# Antibody Fv variants against a Pseudomonadota cation transporter

The target is a cation transporter from Pseudomonadota.

Target sequence: MSTYTLHITGMTCDHCARTAEDALNALPGVTAQVSYEEGIAQVMSPKDVAIERLIERVEAKGFKARLSE

Starting Fv, numbered sequentially along each chain: VH: EVQLVQSGAEVKKPGESLKISCRGSGYTYRVNLFGWVRQMPGKGLEWMGIIYLRKSTTRYSPSFQGQVTISADKSINTAYLQWSSLKASDTAMYYCARRGSPSSGYKPLKFYWGQGTLVTVSS VL: DIQMTQSPSSLSASVGDRVTITCRASQSVGIFLNWYQQKPGKTPKLLIYANSFLESGVPSRFSGSGSGTDFTLTISSLQPEDFATYYCQQDNFFSRISFGQGTKVEIK

Here is the predicted structure of the unmutated complex.
């Protein structure tokens, strides 16, 4: 398992955070939670799921995402 | 290293006001909240509430709503816990805690803890 | 709100014993559960975060397992310095953070 913290912008409420969270959790083996207030996602994923794939899932919902440094 | 330094111990009388502080250092701004935890003598840990520094939004646990005020000053990376009128039952250790990651985003988020502030309220 | 229930509330054990402490959540917290050790007069010490990640400097005899609603902290061979109170803590982003009531581990 790999772990990531993603910074997410473009969310405007808790519903947006739920949408991004559902998009991430739809990937097999991925466990994620998203905070609107903090603008972040905490993601645990299988090693064969690239970080770029996780970012694409969030961005497909209309948000922006990047790996938190 | 992440550090949380709390203000010193307090001895107060019932009815007095009090504001204690927690100053943070050594962490990223992108994962910024402060939480407060009460531990009454001989008892367990109770989450009191949190403040999200990004938008200064607070969330209180139900038993603490209206009983205390949580606030922050982002410019000095400091959170506060405040009572307008202390009661003897407020005698406790108070910890601040903070979710963050001091390294890259490749590790899960965790809480860092202050050293605690002992508040004693007695006649 | 998510309530966390620890079992047992206390236990007595000898040095060398395998100790298990359970934590049950009233609704799923995924894997977002932390374990702390606290000795009298001391700040809570993080042992395990995100269910299974061992904090730096914590001995490998400590481990966490479970997911969803049922979680276990295991001490594979209890040491004299492990007599303390242990707390679970959930960190689900859509609920308020909460602690279990604690489990006191005492010398038999």
């Amino acid at each position: 398992m790999s772990t990531y913290t993603l910074h997410i912008t473009g969310m405007t409420c808790d519903h947006c955070a739920r949408t991004a969270e559902d998009a991430l959790n739809a990937l097999p083996g991925v466990t994620a939670q998203v905070s609107y207030e903090e603008g972040i996602a905490q993601v645990m994923s299988p090693k064969d799921v690239a970080i770029e794939r996780l970012i694409e899932r969030v961005e497909a919902k209309g948000f922006k995402a990047r790996l938190s440094e | 290293e992440v550090q949380l330094v709390q203000s010193g111990a307090e001895v107060k009388k019932p009815g007095e006001s009090l504001k204690i502080s927690c100053r943070g250092s050594g962490y990223t701004y992108r994962v910024n909240l402060f939480g407060w935890v009460r531990q009454m003598p001989g008892k367990g840990l109770e989450w009191m509430g949190i403040i999200y520094l990004r938008k200064s939004t607070t969330r209180y646990s139900p038993s603490f709503q209206g009983q205390v005020t949580i606030s922050a000053d982002k410019s000095i990376n400091t959170a506060y816990l405040q009572w307008s009128s202390l009661k003897a039952s407020d005698t406790a250790m108070y910890y601040c805690a903070r979710r963050g990651s001091p390294s890259s985003g490749y590790k899960p988020l965790k809480f860092y803890w202050g050293q605690g502030t002992l508040v004693t309220v007695s006649s | 709100d998510i309530q966390m229930t620890q079992s047992p509330s206390s236990l007595s054990a000898s040095v060398g014993d395998r100790v298990t402490i359970t934590c049950r959540a009233s609704q799923s917290v995924g894997i977002f559960l932390n374990w702390y050790q606290q000795k009298p007069g001391k700040t809570p010490k993080l042992l395990i975060y995100a269910n299974s990640f061992l904090e730096s400097g914590v001995p490998s005899r400590f481990s966490g397992s479970g997911s969803g609603t049922d979680f276990t902290l295991t001490i594979s061979s209890l040491q004299p310095e492990d007599f303390a109170t242990y707390y679970c803590q959930q960190d689900n982003f859509f609920s308020r953070i909460s602690f279990g009531q604690g489990t006191k581990v005492e010398i038999k």

All structures and binding outcomes here come from computation rather than experiment.

## 1. Heavy-chain P108M

In the starting design, heavy-chain Pro108 in CDR-H3 rests against target Thr3 and Met44. Computationally, the binder carrying P108M binds far less favorably than the start, which remains the running best.

The variant cannot be placed reliably on the target. Proline restricts the backbone, so a flexible methionine may let the loop lose its binding shape.

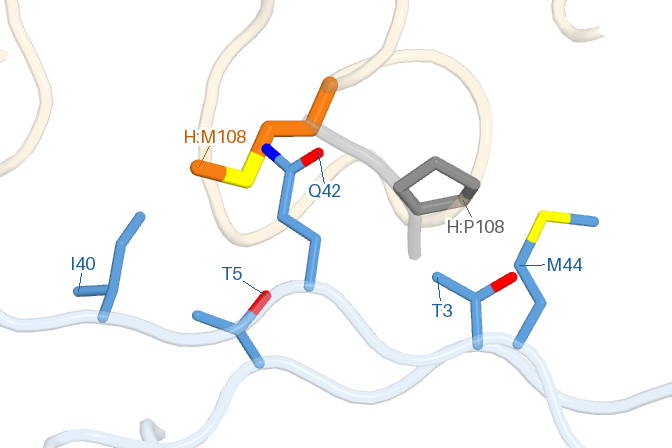
Heavy-chain P108M, with the old side chain gray, the new one orange, and target Thr3, Thr5, Ile40, Gln42 and Met44 blue. Throughout, dashed lines are the polar contacts of just the one model drawn; the text counts only contacts that most of the models share.

## 2. Heavy-chain R30Y

Heavy-chain Arg30 in CDR-H1 sits near another positive charge, target Arg66. With R30Y present, the binder's hold on the target is expected to stay about the same, and the mutation is not kept.

Tyr30 lies against target Thr5, His7, Ile40 and Ser68 and hydrogen-bonds to Ser68. Heavy-chain Tyr106 and Lys107 lose their backbone hydrogen bonds to target Thr3, which may offset the gain.

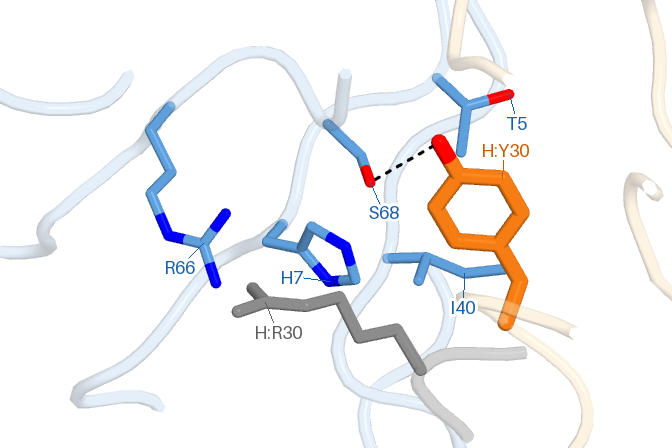
Heavy-chain R30Y with target Thr5, His7, Ile40, Arg66 and Ser68.

## 3. Light-chain I31L

Light-chain Ile31 in CDR-L1 contacts target Met44. When I31L is introduced, predicted binding improves greatly, and this variant becomes the running best.

Leu31 reaches target Thr31 as well as Met44, and light-chain Phe32 now meets Met44 too. Moving the side chain's branch point outward probably lets this nonpolar cluster fit more closely, outweighing the loss of backbone hydrogen bonds from heavy-chain Tyr106 and Lys107 to target Thr3.

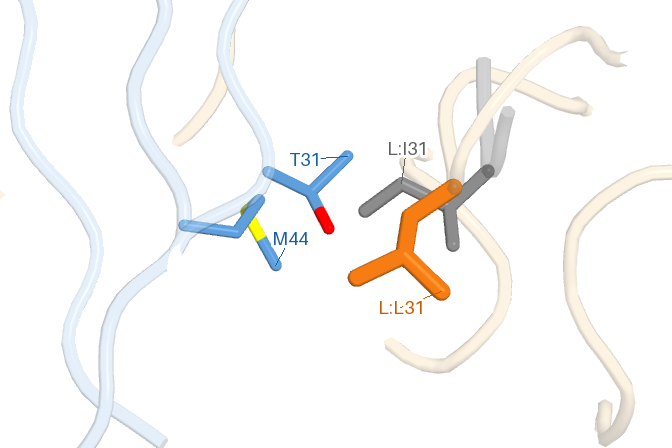
Light-chain I31L with target Thr31 and Met44.

## 4. Heavy-chain R30T

In the running best, heavy-chain Arg30 only grazes target His7, Glu38 and Ile40. R30T is predicted to preserve affinity, and the running best is unchanged.

Thr30 makes no lasting contact with the target. Arginine apparently contributes little here, so a short, neutral replacement costs little.

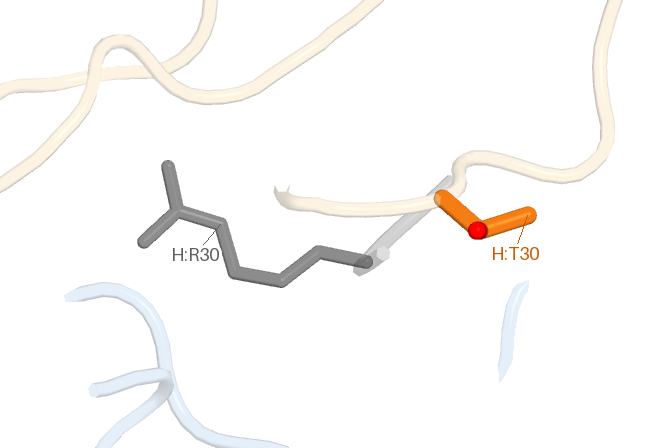
Heavy-chain R30T, with the old binder laid onto the new pose and no target residue near enough to draw.

## 5. Heavy-chain R30K

R30K keeps the positive charge of the same loosely engaged heavy-chain Arg30. Computationally, this variant binds comparably to the running best, and arginine stays.

Lys30 finds no stable partner. Elsewhere, heavy-chain Asn32 and Pro102 gain target contacts while heavy-chain Thr57 and Pro108 lose some. Similar outcomes with tyrosine, threonine and lysine suggest that position 30 is peripheral.

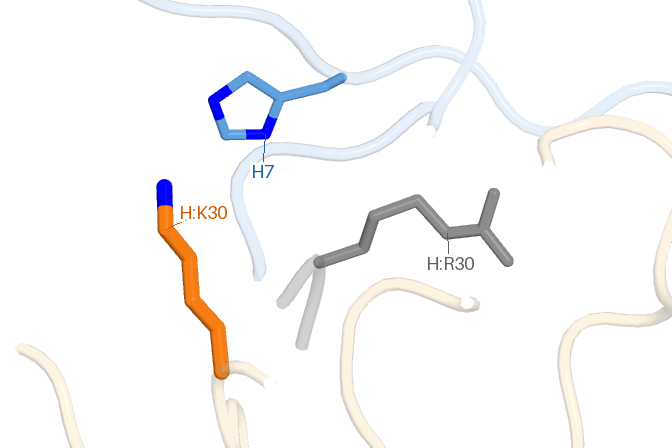
Heavy-chain R30K with target His7, the old binder laid onto the new pose.

## 6. Heavy-chain L33Y

Heavy-chain Leu33 in CDR-H1 lightly brushes target Glu38. With L33Y present, the binder's hold is expected to loosen, so leucine is retained.

Tyr33 presses against Glu38, and heavy-chain Leu109 gains contact with target Ile40. However, heavy-chain Arg54 loses its hydrogen bond to the target Tyr36 backbone, and heavy-chain Thr57 lets go of target Glu37. The larger ring may nudge this target loop away from CDR-H2.

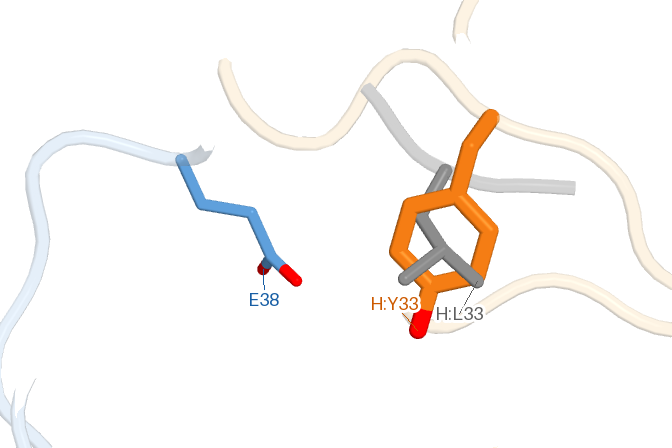
Heavy-chain L33Y with target Glu38.

## 7. Light-chain F32H

Light-chain Phe32 in CDR-L1 lies across target strand residues Thr31, Ala32, Gln33, Gln42 and Met44. When F32H is introduced into the running best, predicted binding is greatly weakened, and the mutation is dropped.

No dependable bound structure emerges. The smaller, more polar histidine ring probably cannot cover this patch as phenylalanine does.

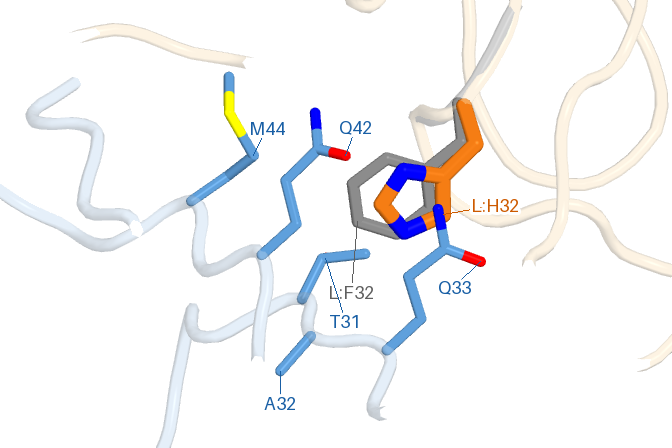
Light-chain F32H laid onto the earlier design's pose, with target Thr31, Ala32, Gln33, Gln42 and Met44.

## 8. Light-chain F94H

Light-chain Phe94 in CDR-L3 leans on Ala17, Arg18 and Glu21 along a target helix. F94H is predicted to enhance affinity, and it joins I31L in the running best.

His94 stays against Arg18 and Glu21 and adds a hydrogen bond to Glu21. A polar ring likely suits this charged surface better. Shifts elsewhere may also matter: heavy-chain Pro102 and Leu109 and light-chain Phe53 gain contacts, while heavy-chain Thr57 and Pro108 lose some.

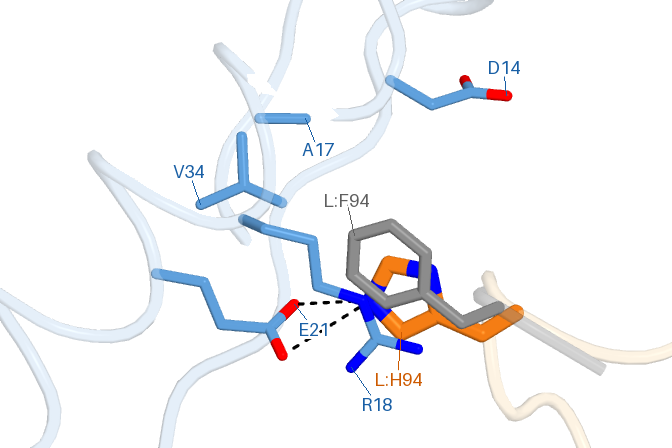
Light-chain F94H with target Asp14, Ala17, Arg18, Glu21 and Val34.

## 9. Heavy-chain Y106F

Heavy-chain Tyr106 in CDR-H3 sits against target Tyr4 and Leu67. Computationally, the binder carrying Y106F binds comparably to the running best, which keeps tyrosine.

Phe106 retains Leu67 and trades Tyr4 for a backbone hydrogen bond to target Thr3, while heavy-chain Gly105 loses its backbone bond with target Thr5. The hydroxyl seems dispensable, with the loop settling into a similarly useful arrangement.

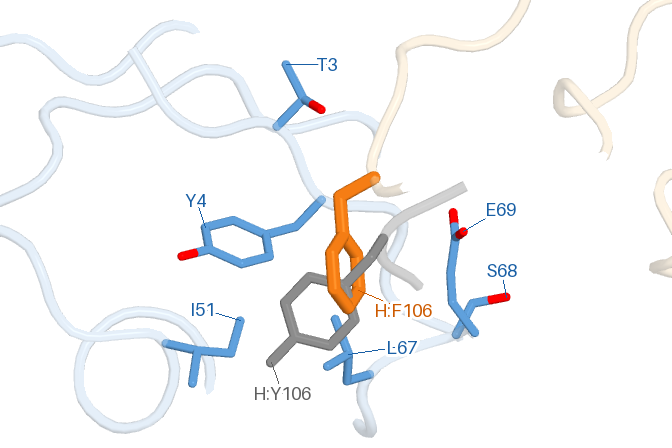
Heavy-chain Y106F with target Thr3, Tyr4, Ile51, Leu67, Ser68 and Glu69.

## 10. Light-chain F53N

Light-chain Phe53 in CDR-L2 covers target Met1, Ser2, Thr3 and Met44. With F53N present, the binder's grip is expected to hold about steady, and the running best stands.

Asn53 only skims Thr3 and Met44, and light-chain Phe32 loses touch with Met44. Packing against the target's N-terminus seems to add little, perhaps because chain ends tend to be mobile.

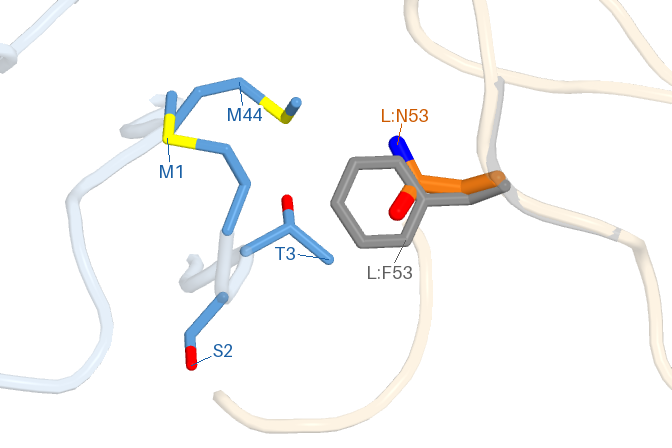
Light-chain F53N with target Met1, Ser2, Thr3 and Met44.

## 11. Light-chain F93L

Light-chain Phe93 in CDR-L3 spans target Gln33, Val34, Ser35, Ile40 and Gln42, with a backbone hydrogen bond to Gln33. When F93L is introduced into the running best, modelled binding weakens, so phenylalanine stays.

Leu93 keeps the hydrogen bond and still meets Gln33 and Ser35, but no longer Val34, Ile40 or Gln42. Bridging these strands appears to take the breadth of a ring as well as hydrophobicity.

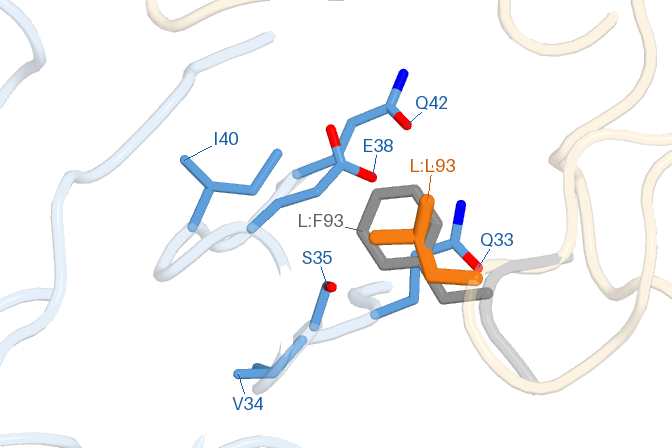
Light-chain F93L with target Gln33, Val34, Ser35, Glu38, Ile40 and Gln42.

## 12. Light-chain F32Y

F32Y adds a hydroxyl to light-chain Phe32, which covers target Thr31, Ala32, Gln33, Gln42 and Met44. Compared with the running best, it is predicted to reduce affinity and is not adopted.

Tyr32 covers the same residues and adds hydrogen bonds to the target backbone. Meanwhile, heavy-chain Pro102 loses target Thr5, and light-chain Phe53 loses target Ser2. The new bonds may not repay the cost of stripping water from the hydroxyl and making room for it.

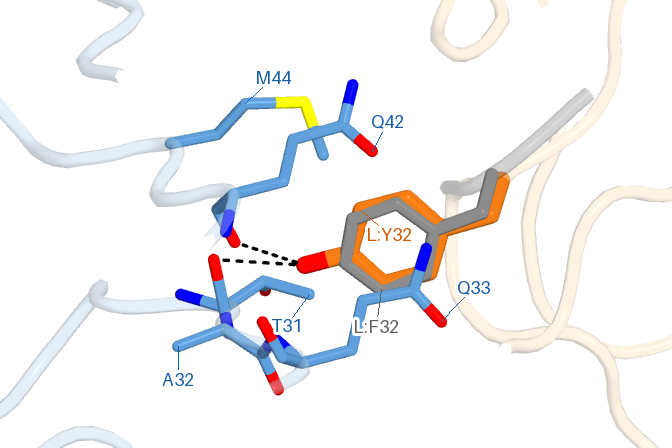
Light-chain F32Y with target Thr31, Ala32, Gln33, Gln42 and Met44.

## 13. Heavy-chain R99Y

Heavy-chain Arg99 in CDR-H3 forms a salt bridge with target Glu38. Computationally, the binder carrying R99Y binds less favorably than the running best and is set aside.

Tyr99 hydrogen-bonds to target Gln42 instead. Contacts around Glu38 reshuffle, and heavy-chain Arg54 loses its bond to the target Tyr36 backbone. A neutral hydrogen bond probably cannot replace charge pairing with this acidic loop.

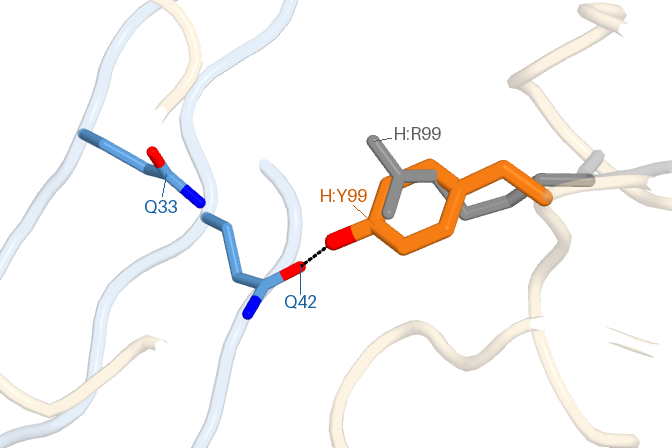
Heavy-chain R99Y with target Gln33 and Gln42, the old binder laid onto the new pose.

## 14. Light-chain F32S

F32S removes the light-chain Phe32 ring from its patch on target Thr31, Ala32, Gln33, Gln42 and Met44. With this mutation present, the binder's hold is expected to loosen sharply, and the running best is unchanged.

Ser32 offers only a hydrogen bond to Gln33, and heavy-chain contacts rearrange. Such a small, polar side chain likely leaves most of the patch uncovered.

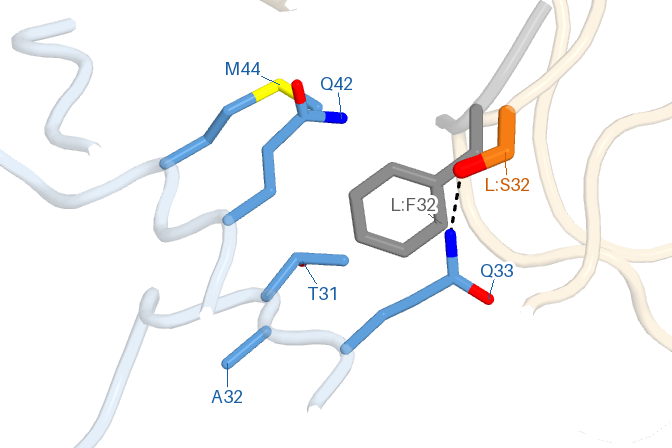
Light-chain F32S with target Thr31, Ala32, Gln33, Gln42 and Met44.

## 15. Light-chain N92A

Light-chain Asn92 in CDR-L3 makes only glancing contact with target Gln33. When N92A is introduced into the running best, predicted binding is much weaker, so asparagine stays.

Ala92 makes a backbone hydrogen bond to Gln33, and contacts elsewhere are both gained and lost. These changes do not explain so large a drop. One possibility is that asparagine shapes the loop presenting light-chain Phe93 and His94.

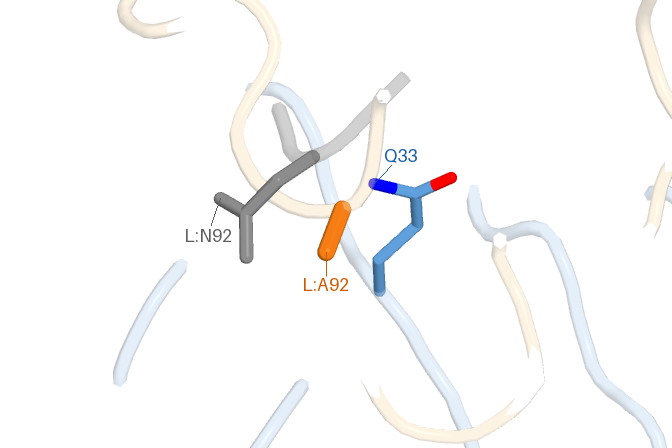
Light-chain N92A with target Gln33.

## 16. Light-chain F32H with His94 present

Light-chain Phe32, still spanning the target strands from Thr31 across to Met44, is again changed to histidine, now alongside F94H. Compared with the running best, F32H is predicted to reduce affinity and is not kept.

This time a bound structure is obtained. His32 hydrogen-bonds to target Gln33 and rests on Gln33 and Gln42, but misses Thr31, Ala32 and Met44. This supports the idea that histidine covers too little of the patch.

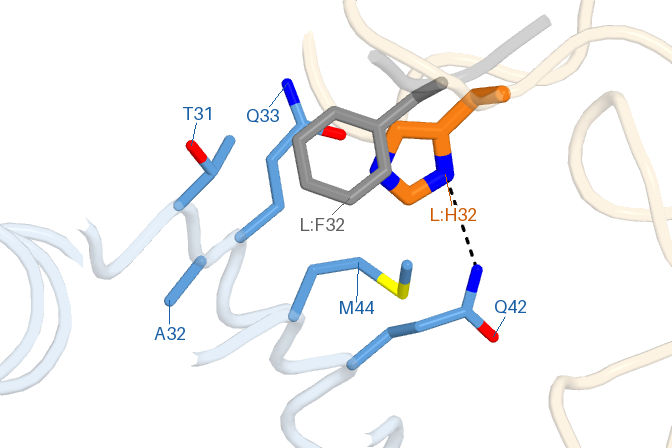
Light-chain F32H with target Thr31, Ala32, Gln33, Gln42 and Met44.

## 17. Light-chain F32L

F32L puts an aliphatic side chain where light-chain Phe32 meets the same target patch. Computationally, this variant binds less favorably than the running best, and phenylalanine stays.

Leu32 reaches only target Gln33 and Gln42. Since leucine is also nonpolar, the size and flat shape of phenylalanine probably matter as well.

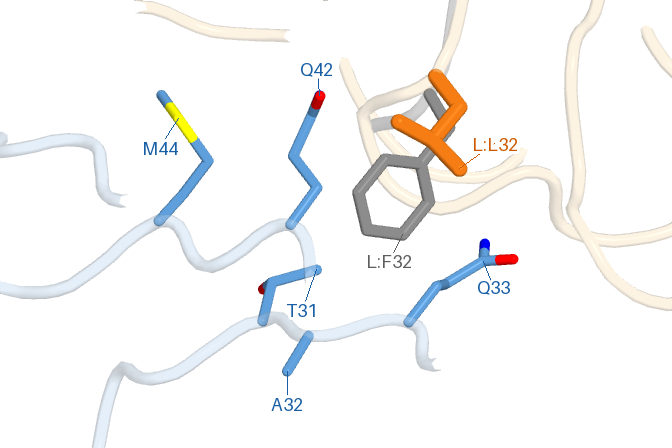
Light-chain F32L with target Thr31, Ala32, Gln33, Gln42 and Met44.

## The best design and what the target wants

The best design carries light-chain I31L/F94H and is predicted to bind far better than the start, with a confidently modelled interface.

Final sequence: VH: EVQLVQSGAEVKKPGESLKISCRGSGYTYRVNLFGWVRQMPGKGLEWMGIIYLRKSTTRYSPSFQGQVTISADKSINTAYLQWSSLKASDTAMYYCARRGSPSSGYKPLKFYWGQGTLVTVSS VL: DIQMTQSPSSLSASVGDRVTITCRASQSVGLFLNWYQQKPGKTPKLLIYANSFLESGVPSRFSGSGSGTDFTLTISSLQPEDFATYYCQQDNFHSRISFGQGTKVEIK

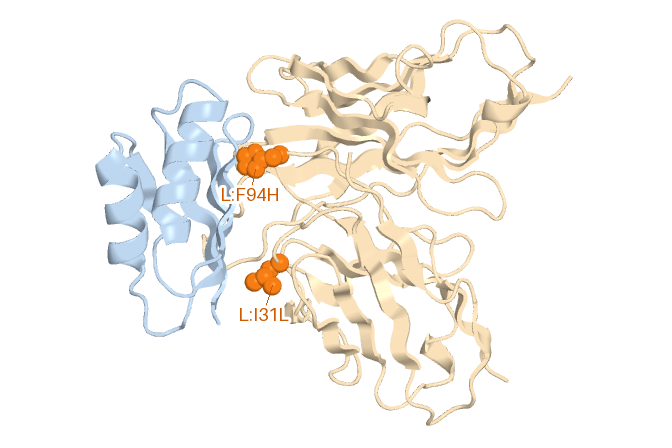
The final complex, with the target pale blue, the binder pale orange and the light-chain I31L/F94H side chains as orange spheres.

The predictions favor close nonpolar packing on the target's strands. Light-chain Leu31 fits against target Thr31 and Met44, while light-chain Phe32 and Phe93 spread their rings around target Gln33 and Gln42. Every replacement tried for either ring lowers predicted binding, even those that add hydrogen bonds.

At the target's charged surfaces, the predictions favor complementary polar groups: light-chain His94 for target Glu21, and positive heavy-chain Arg99 for target Glu38. They also favor keeping heavy-chain Pro108 and light-chain Asn92, possibly for loop shape, and avoiding a bulky tyrosine at heavy-chain position 33. Heavy-chain positions 30 and 106 and light-chain position 53 accept the mutations tried with little predicted change, so the extent of a residue's contacts is by itself a poor guide to its importance.